The starting design was an 88-residue minibinder that rested its third and fourth helices against a helix-hairpin-helix domain-containing protein from Streptosporangiales. All structures and changes in binding described here were computed, and none was measured.

Target: MMFGGSLHAYVIRRRVFFHPVPSPSVGSPSPKDTTALRRPPPHLVPAPAEPSSLQVAAEQARRRLDARAEARALAASDPALARELGIGRPDLPRGYDDGGLVDVNHCPPEVLATLPGLTPELVERVVRAREECGGFVSVEELSVLAELPPRLTPRLAEQTIYLS

Starting binder: DEEEEEEEEFEFRVRLTEGEIEELLEKIEEFLRKAESNGMSYNEFVKRFFQIFQELDQYEEPPELSKELYRLIKEALRAYRRRRRRAA

Predicted starting complex, target first:
């Protein structure tokens, strides 16, 4: 009976205990100043605050995403120019900012190793598959042909490009 | 009462039997024949295989027969890609 095509011959439970104190300092809402109810005098209004480190990181991330989108659009409309500009080739001297894209089809293995989740073994799989098939057209094809863990695909899709 | 067991963010893995893997291999071969005869686009072909890869990732490390499944998928995708390149 249990061997009659049942898919759940076994269930493995993995217990994940985490009560990450979501705000590790959900500390005291104790008033930090005793005059918080008064608005400051106008001449004590500080100059516009410097961007926080989080705001700086968010702006840098936005610029990086915009650069990637522009580079992808250029590669789609003018592939020869994309290659001349070195899109996806951080190993080459270049002035064009592509947002950190990696051209899986042409970059050297040391650049592949910078991609998220690519262990040395996975890099070797990519290089071998690339040579066998002459390059990839998409992150999905890369994942299947190089036998990469599928859970890596969303992050790889953000950083990879496939120039012919 | 089962409702009171709010325990676990357990990740569950299901194991395919060898018979189920063989049946899957047969269905994949049939899919390949039909895709070729029906003229399925390369992009659709790749997406379908990637979905199979995603589904297989939910299971425990497959036995020797599952290695044959991966080999078949990879060979079929490469063969289909070569046909599309030459036809273009």
């Amino acid at each position: 009976m249990m061997f009659g095509g049942s898919l759940h011959a076994y269930v493995i439970r993995r217990r994940v205990f985490f009560h990450p104190v979501p705000s590790p300092s959900v500390g005291s809402p104790s008033p930090k100043d005793t005059t918080a109810l008064r608005r400051p005098p106008p001449h004590l209004v500080p100059a516009p605050a410097e961007p926080s480190s989080l705001q700086v990181a968010a702006e840098q991330a936005r610029r990086r995403l915009d650069a990637r989108a522009e580079a992808r659009a250029l590669a789609a409309s003018d592939p020869a120019l994309a290659r001349e500009l070195g899109i996806g080739r951080p190993d080459l001297p270049r002035g064009y900012d592509d947002g950190g894209l990696v051209d899986v089809n042409h970059c050297p293995p040391e650049v592949l190793a910078t991609l998220p989740g690519l262990t040395p073994e996975l890099v070797e799989r990519v290089v071998r598959a690339r040579e066998e098939c002459g390059g990839f057209v998409s992150v999905e094809e890369l994942s299947v042909l190089a036998e990469l863990p599928p859970r890596l695909t969303p992050r790889l899709a953000e950083q990879t490009i496939y120039l012919s | 009462d089962e409702e009171e067991e709010e325990e676990e963010e357990f990740e569950f893995r299901v194991r395919l039997t060898e018979g189920e893997i063989e049946e899957l291999l047969e269905k994949i071969e049939e899919f390949l024949r039909k895709a070729e005869s029906n003229g399925m686009s390369y992009n659709e072909f790749v997406k379908r295989f990637f979905q199979i890869f995603q589904e297989l990732d939910q299971y425990e490390e497959p036995p020797e027969l599952s290695k044959e499944l991966y080999r078949l998928i990879k060979e079929a995708l490469r063969a289909y890609r070569r046909r599309r390149r030459r036809a273009a």

On binder helix 3, Phe50 lay against target Glu140, Ser143, Val144, Pro150 and Thr153, while Tyr42 hydrogen-bonded to target Glu141. On helix 4, Leu77 covered target Val144 and Leu145. Salt bridges surrounded this patch. Below, replaced residues are the binder's, and their contact partners are the target's.

The first mutant had glutamate in place of Asp57, which paired with Arg151, and lysine in place of Arg81, which bonded to Glu141 and the Gly135 backbone. Predicted affinity was essentially unchanged. Lys81 kept only the salt bridge, and Glu57 touched Pro150 without pairing with Arg151. Neither replacement was kept.

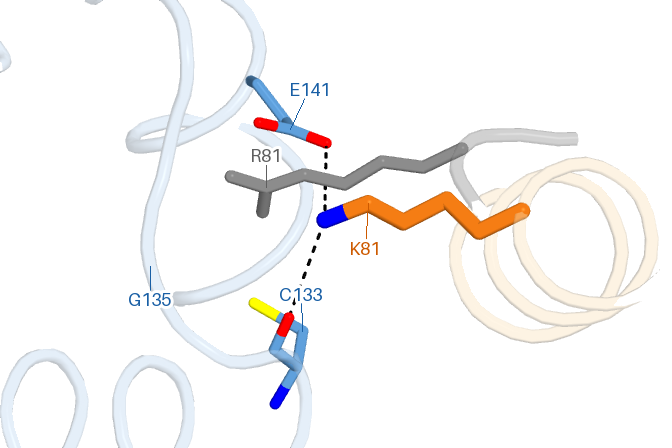
Lysine (orange) in place of Arg81 (gray), with target Cys133, Gly135 and Glu141 (blue). In every panel, a dashed line is a polar contact in that particular model; only those that persist from model to model count as bonds in the text.

Next came alanine in place of Phe49, which had no stable contact with the target. Predicted affinity increased, and this became the parent sequence. Ala49 only grazed Val144, so the contacts explain little; removing the ring may have let the helix settle better.

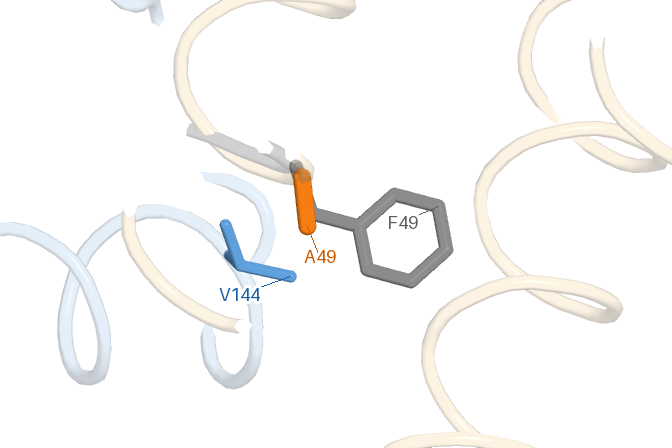
Alanine in place of Phe49, with target Val144.

Alanine in place of Arg81 removed a side chain that bonded to Glu141 and the backbone of Cys133 and Gly135. Predicted binding held steady. Ala81 hardly reached Glu141, suggesting that arginine's bonds brought little net benefit, as can happen when polar groups must shed water to pair.

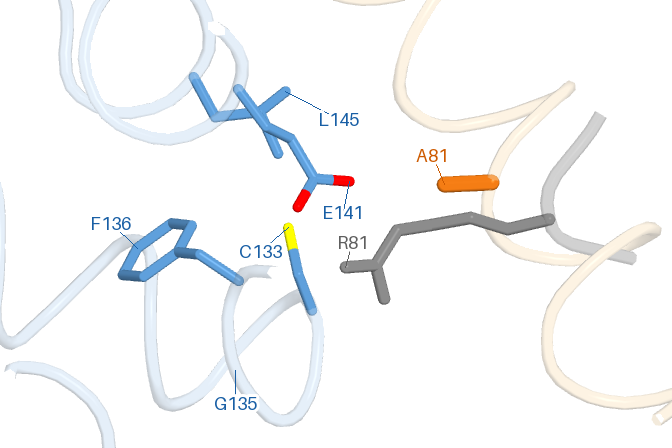
Alanine in place of Arg81, with target Cys133, Gly135 and Glu141.

Phenylalanine was tried in place of Arg78, the salt-bridge partner of Glu132. It was expected neither to help nor to hurt. The ring lay against Cys133 and Leu145, perhaps making up in nonpolar contact for the lost charge pair.

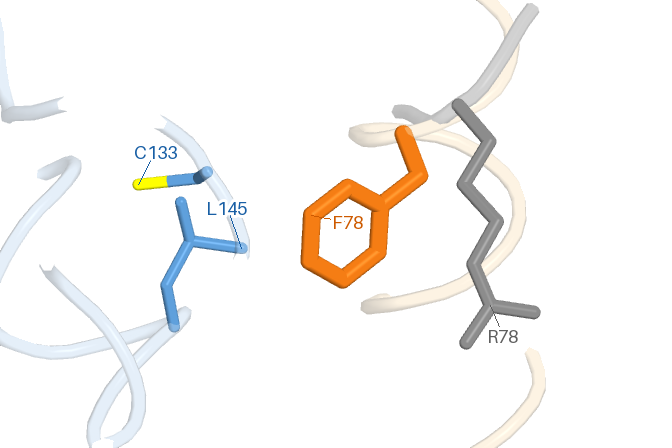
Phenylalanine in place of Arg78, with target Cys133 and Leu145.

Another mutant put tryptophan in place of Lys27, a helix 2 residue with no persistent target contact. Predicted affinity stayed about level. The tryptophan found no lasting partner either, and new contacts from binder Leu24 and Glu55 to target Ile12 and Arg15 brought no evident gain.

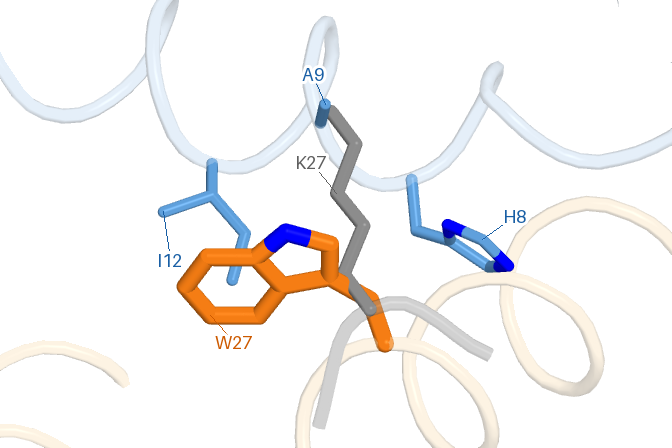
Tryptophan in place of Lys27, with target His8, Ala9 and Ile12.

Isoleucine in place of Val46, which touched Glu140 and Glu141, was combined with alanine in place of Lys74, which paired with Glu147. The pair was predicted to boost binding and was carried forward. Ile46 kept both neighbors, Ala74 met Val144 and Glu147, and binder Ala49, Asp57 and Arg78 gained contacts. A closer fit seems plausible, though the credit cannot be divided between the replacements.

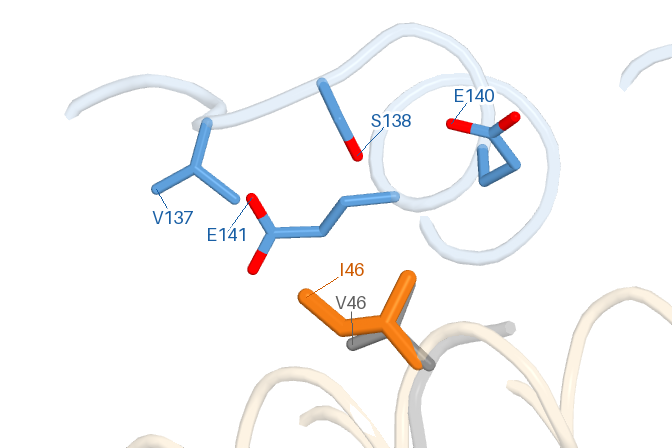
Isoleucine in place of Val46, with target Glu140 and Glu141.

Tyrosine then went in place of both Ala49, which rested on Val144, and Phe50, at the center of the patch. Predicted affinity decreased sharply. The model could not place this binder reliably, leaving no contacts to interpret. Restoring a ring at position 49 may have crowded the interface, but that replacement was not isolated.

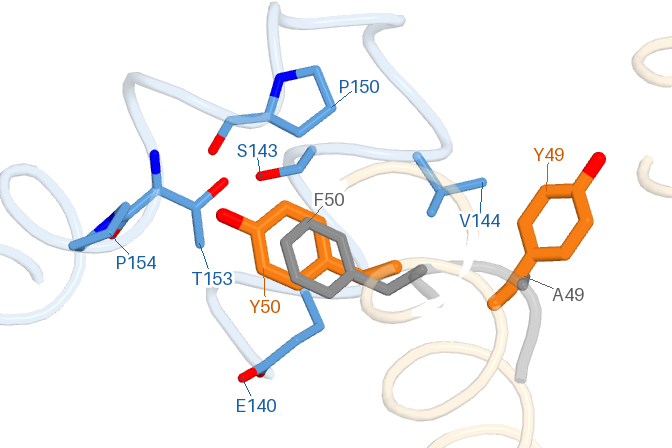
Tyrosines in place of Ala49 and Phe50, overlaid on the parent's pose, with target Ser143, Val144 and Pro150.

The same two residues, with the same contacts, were changed again: proline in place of Ala49 and alanine in place of Phe50. This was a poorer predicted binder. Pro49 still met Val144, but Ala50 reached only Glu140. Losing the ring probably uncovered the patch, and proline may also have strained the helix.

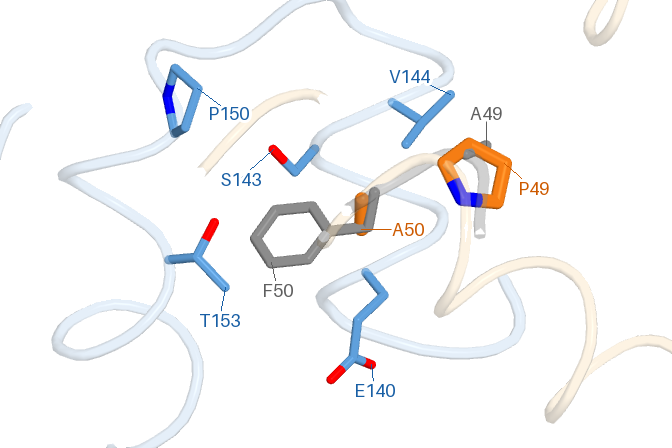
Proline in place of Ala49 and alanine in place of Phe50, with target Glu140, Val144 and Pro150.

Tyrosine in place of the central Phe50 was next paired with alanine in place of Arg85, which just brushed Cys133. Predicted binding hardly moved. Ala85 had no regular partner, while Tyr50 retained most of the packing and hydrogen-bonded to Thr153 and the Pro150 backbone. The site apparently had room for a hydroxyl.

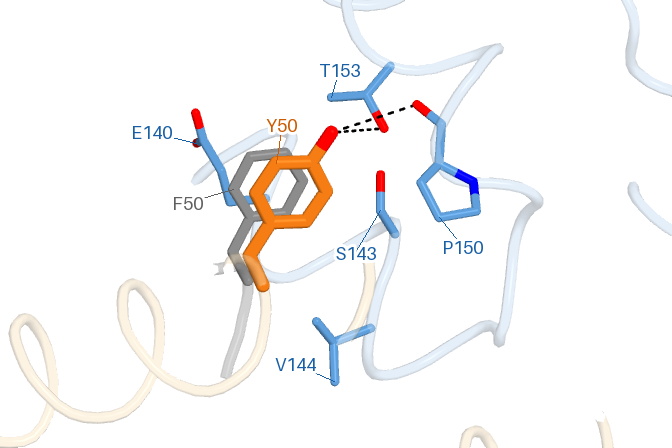
Tyrosine in place of Phe50, with target Val144, Pro150 and Thr153.

Glutamine in place of Glu4 and glycine in place of Thr17 changed two residues without consistent target contacts. The mutant was a comparable predicted binder. Neither new residue engaged the target, which probably explains the indifference.

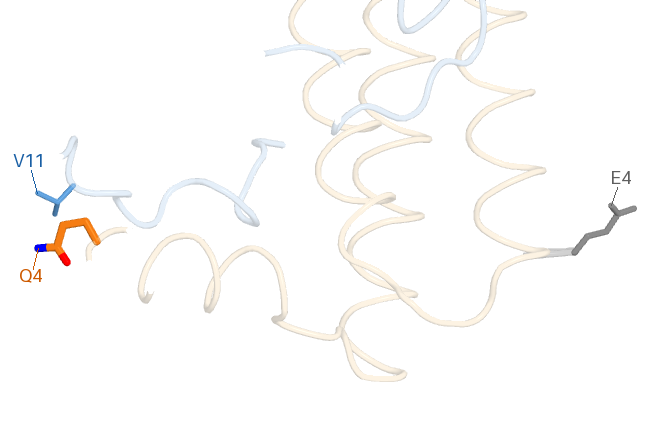
Glutamine in place of Glu4, with target Val11.

Lysine in place of Arg81 returned, now alone, where arginine contacted Cys133, Gly135 and Glu141. Predicted affinity increased, and the mutant became the parent sequence. Lys81 kept the Glu141 salt bridge, the Gly135 hydrogen bond and the packing on Cys133, but not the bond to that residue's backbone. Its slimmer tip may have fitted better, although the contacts do not establish why. Its earlier neutral showing had involved a different parent and a second replacement.

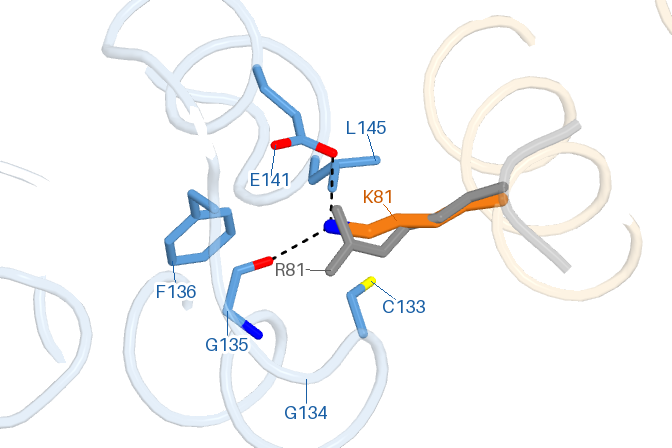
Lysine in place of Arg81, with target Cys133, Gly135 and Glu141.

Tyrosine in place of Phe50 was then tested by itself, where phenylalanine touched Glu140, Ser143, Val144 and Thr153. It made no appreciable difference to predicted binding. Tyr50 added contact with Pro150 and a hydrogen bond to Thr153, which perhaps only repaid the cost of taking its hydroxyl out of water.

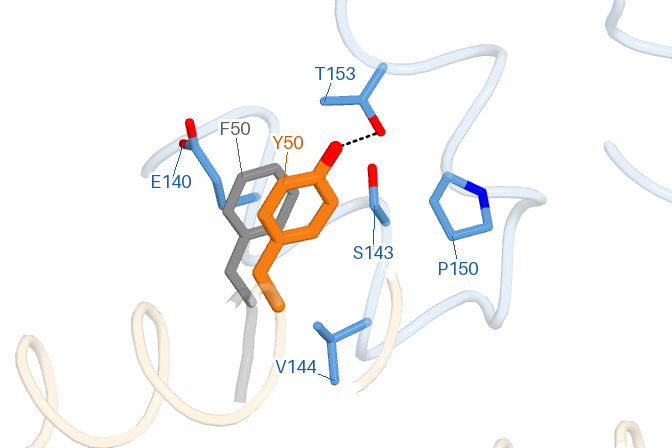
Tyrosine in place of Phe50, with target Ser143, Val144 and Thr153.

Tyrosine in place of Lys81 altered the residue linking Cys133, Gly135 and Glu141. It was expected to hurt binding badly. Tyr81 kept only the packing on Cys133, and binder Phe53 lost Pro150. Because alanine had been tolerated here in an earlier parent, the missing polar bonds seem an incomplete explanation; the rigid ring probably fitted poorly too.

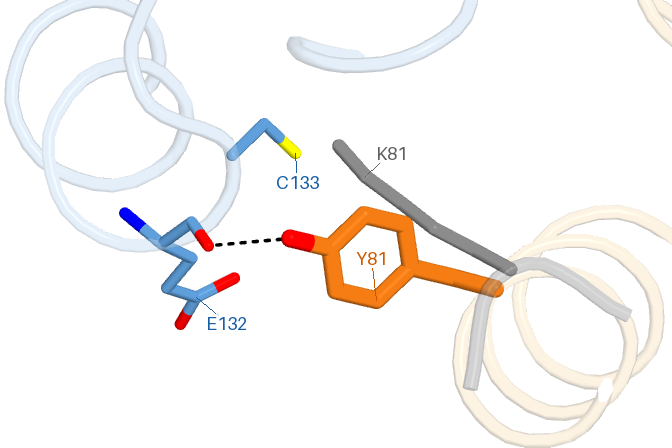
Tyrosine in place of Lys81, with target Glu132 and Cys133.

The next mutant carried leucine in place of Ala49, beside Val144, and lysine in place of Tyr70, which lay on Pro150. Together they were predicted to diminish binding. Leu49 scarcely met Val144, Lys70 made no lasting contact, and binder Asp57 lost its bridge to Arg151. Added bulk at 49, lost aromatic packing at 70, or both could have been responsible.

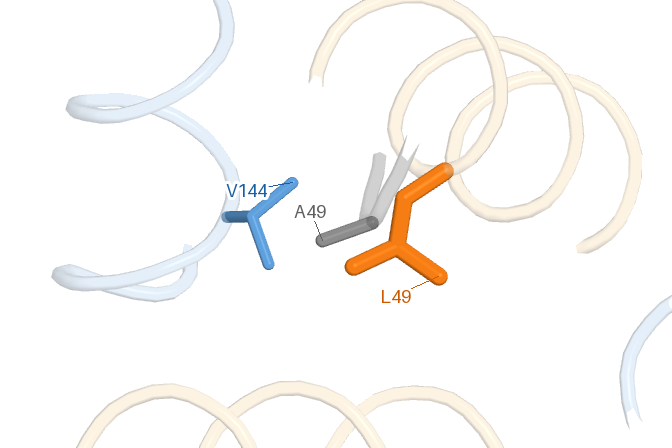
Leucine in place of Ala49, with target Val144.

Arginine in place of Ala74, which sat against Val144 and Glu147, accompanied tyrosine in place of Phe50 on the central patch. Predicted affinity decreased steeply. Arg74 paired with Glu147 and touched Leu145, but binder Tyr70 lost Pro150, and binder Arg78 traded Leu145 and Glu147 for Glu132. Tyr50 kept the packing and had been neutral alone in this parent, so arginine was the likely cause, perhaps by displacing helix 4.

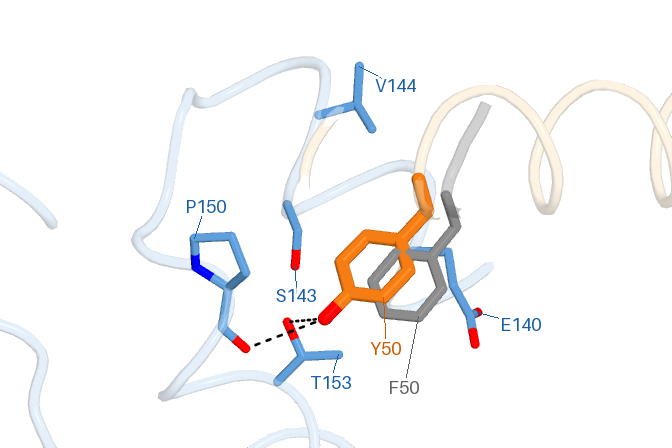
Tyrosine in place of Phe50, with target Glu140, Val144 and Thr153.

Serine in place of Phe53, which covered Val144 and Pro150, came with glutamate in place of Asp57, which touched Pro150 and paired with Arg151. The result was a better predicted binder, and both replacements were kept. The binder adopted a different pose, with Ser53 only skimming the old partners. Glu57 kept the salt bridge, lay along Pro150 and Arg151, and hydrogen-bonded to the Arg151 backbone. Removing the ring may have let glutamate reach a position it had missed in the first mutant, but neither replacement was tested alone.

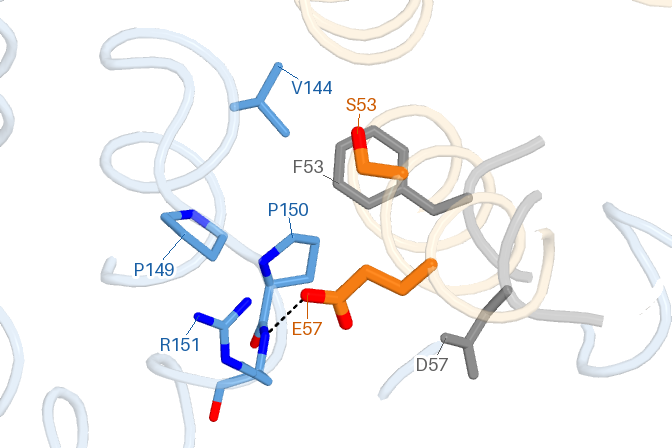
Serine in place of Phe53 and glutamate in place of Asp57, with target Val144, Pro150 and Arg151.

Methionine in place of Lys47, which had no sustained target contact, was combined with tyrosine in place of Phe50, still on its original patch. This was predicted to diminish binding. Met47 touched Glu140, Tyr50 bonded to Thr153 and the Pro150 backbone, and binder Lys27 lost Phe3. Removing a positive charge near Glu140 may have been costly, though tyrosine could also have suited the new pose less well.

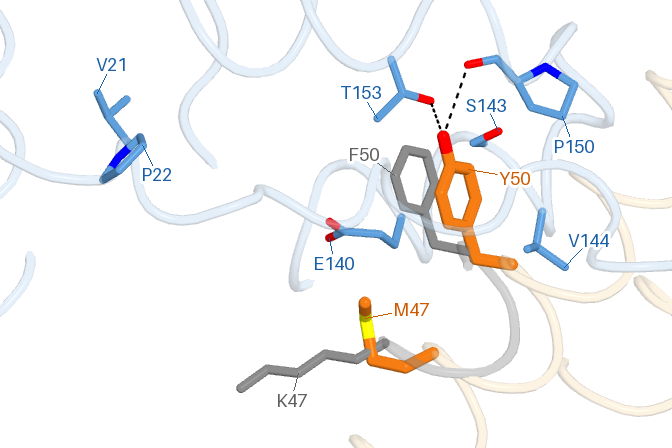
Methionine in place of Lys47 and tyrosine in place of Phe50, with target Glu140, Pro150 and Thr153.

The best design overall was therefore the parent sequence carrying Ile46, Ala49, Ser53, Glu57, Ala74 and Lys81. It was a far better predicted binder than the start, with a confidently modelled interface.

Final binder: DEEEEEEEEFEFRVRLTEGEIEELLEKIEEFLRKAESNGMSYNEFIKRAFQISQELEQYEEPPELSKELYRLIAEALRAYKRRRRRAA

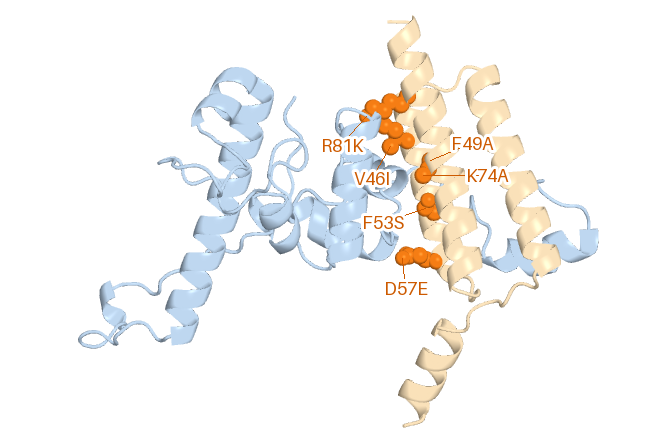
The final complex, with the target pale blue, the binder pale orange and the changed side chains as orange spheres.

For this target, the predictions favor an aromatic ring at binder position 50, covering the surface around target Val144, Pro150 and Thr153. Phenylalanine sufficed, and tyrosine offered no gain. Around it, the best model placed Ile46 against target Glu140 and Glu141, Tyr70 on target Pro150, and Leu77 on target Val144 and Leu145. At the edges, the predictions favor lysine at 81 to reach target Glu141 and the Gly135 backbone, and glutamate at 57, together with serine at 53, to engage target Arg151.

They also favor small side chains at binder positions 49 and 74. The things to avoid are tyrosine at 81, arginine at 74 and, on the less certain evidence of paired replacements, bulk or proline at 49 and loss of the rings at 50 or 70. An extra salt bridge or hydrogen bond did not reliably raise predicted affinity; room for the two helices to seat well appeared to matter more.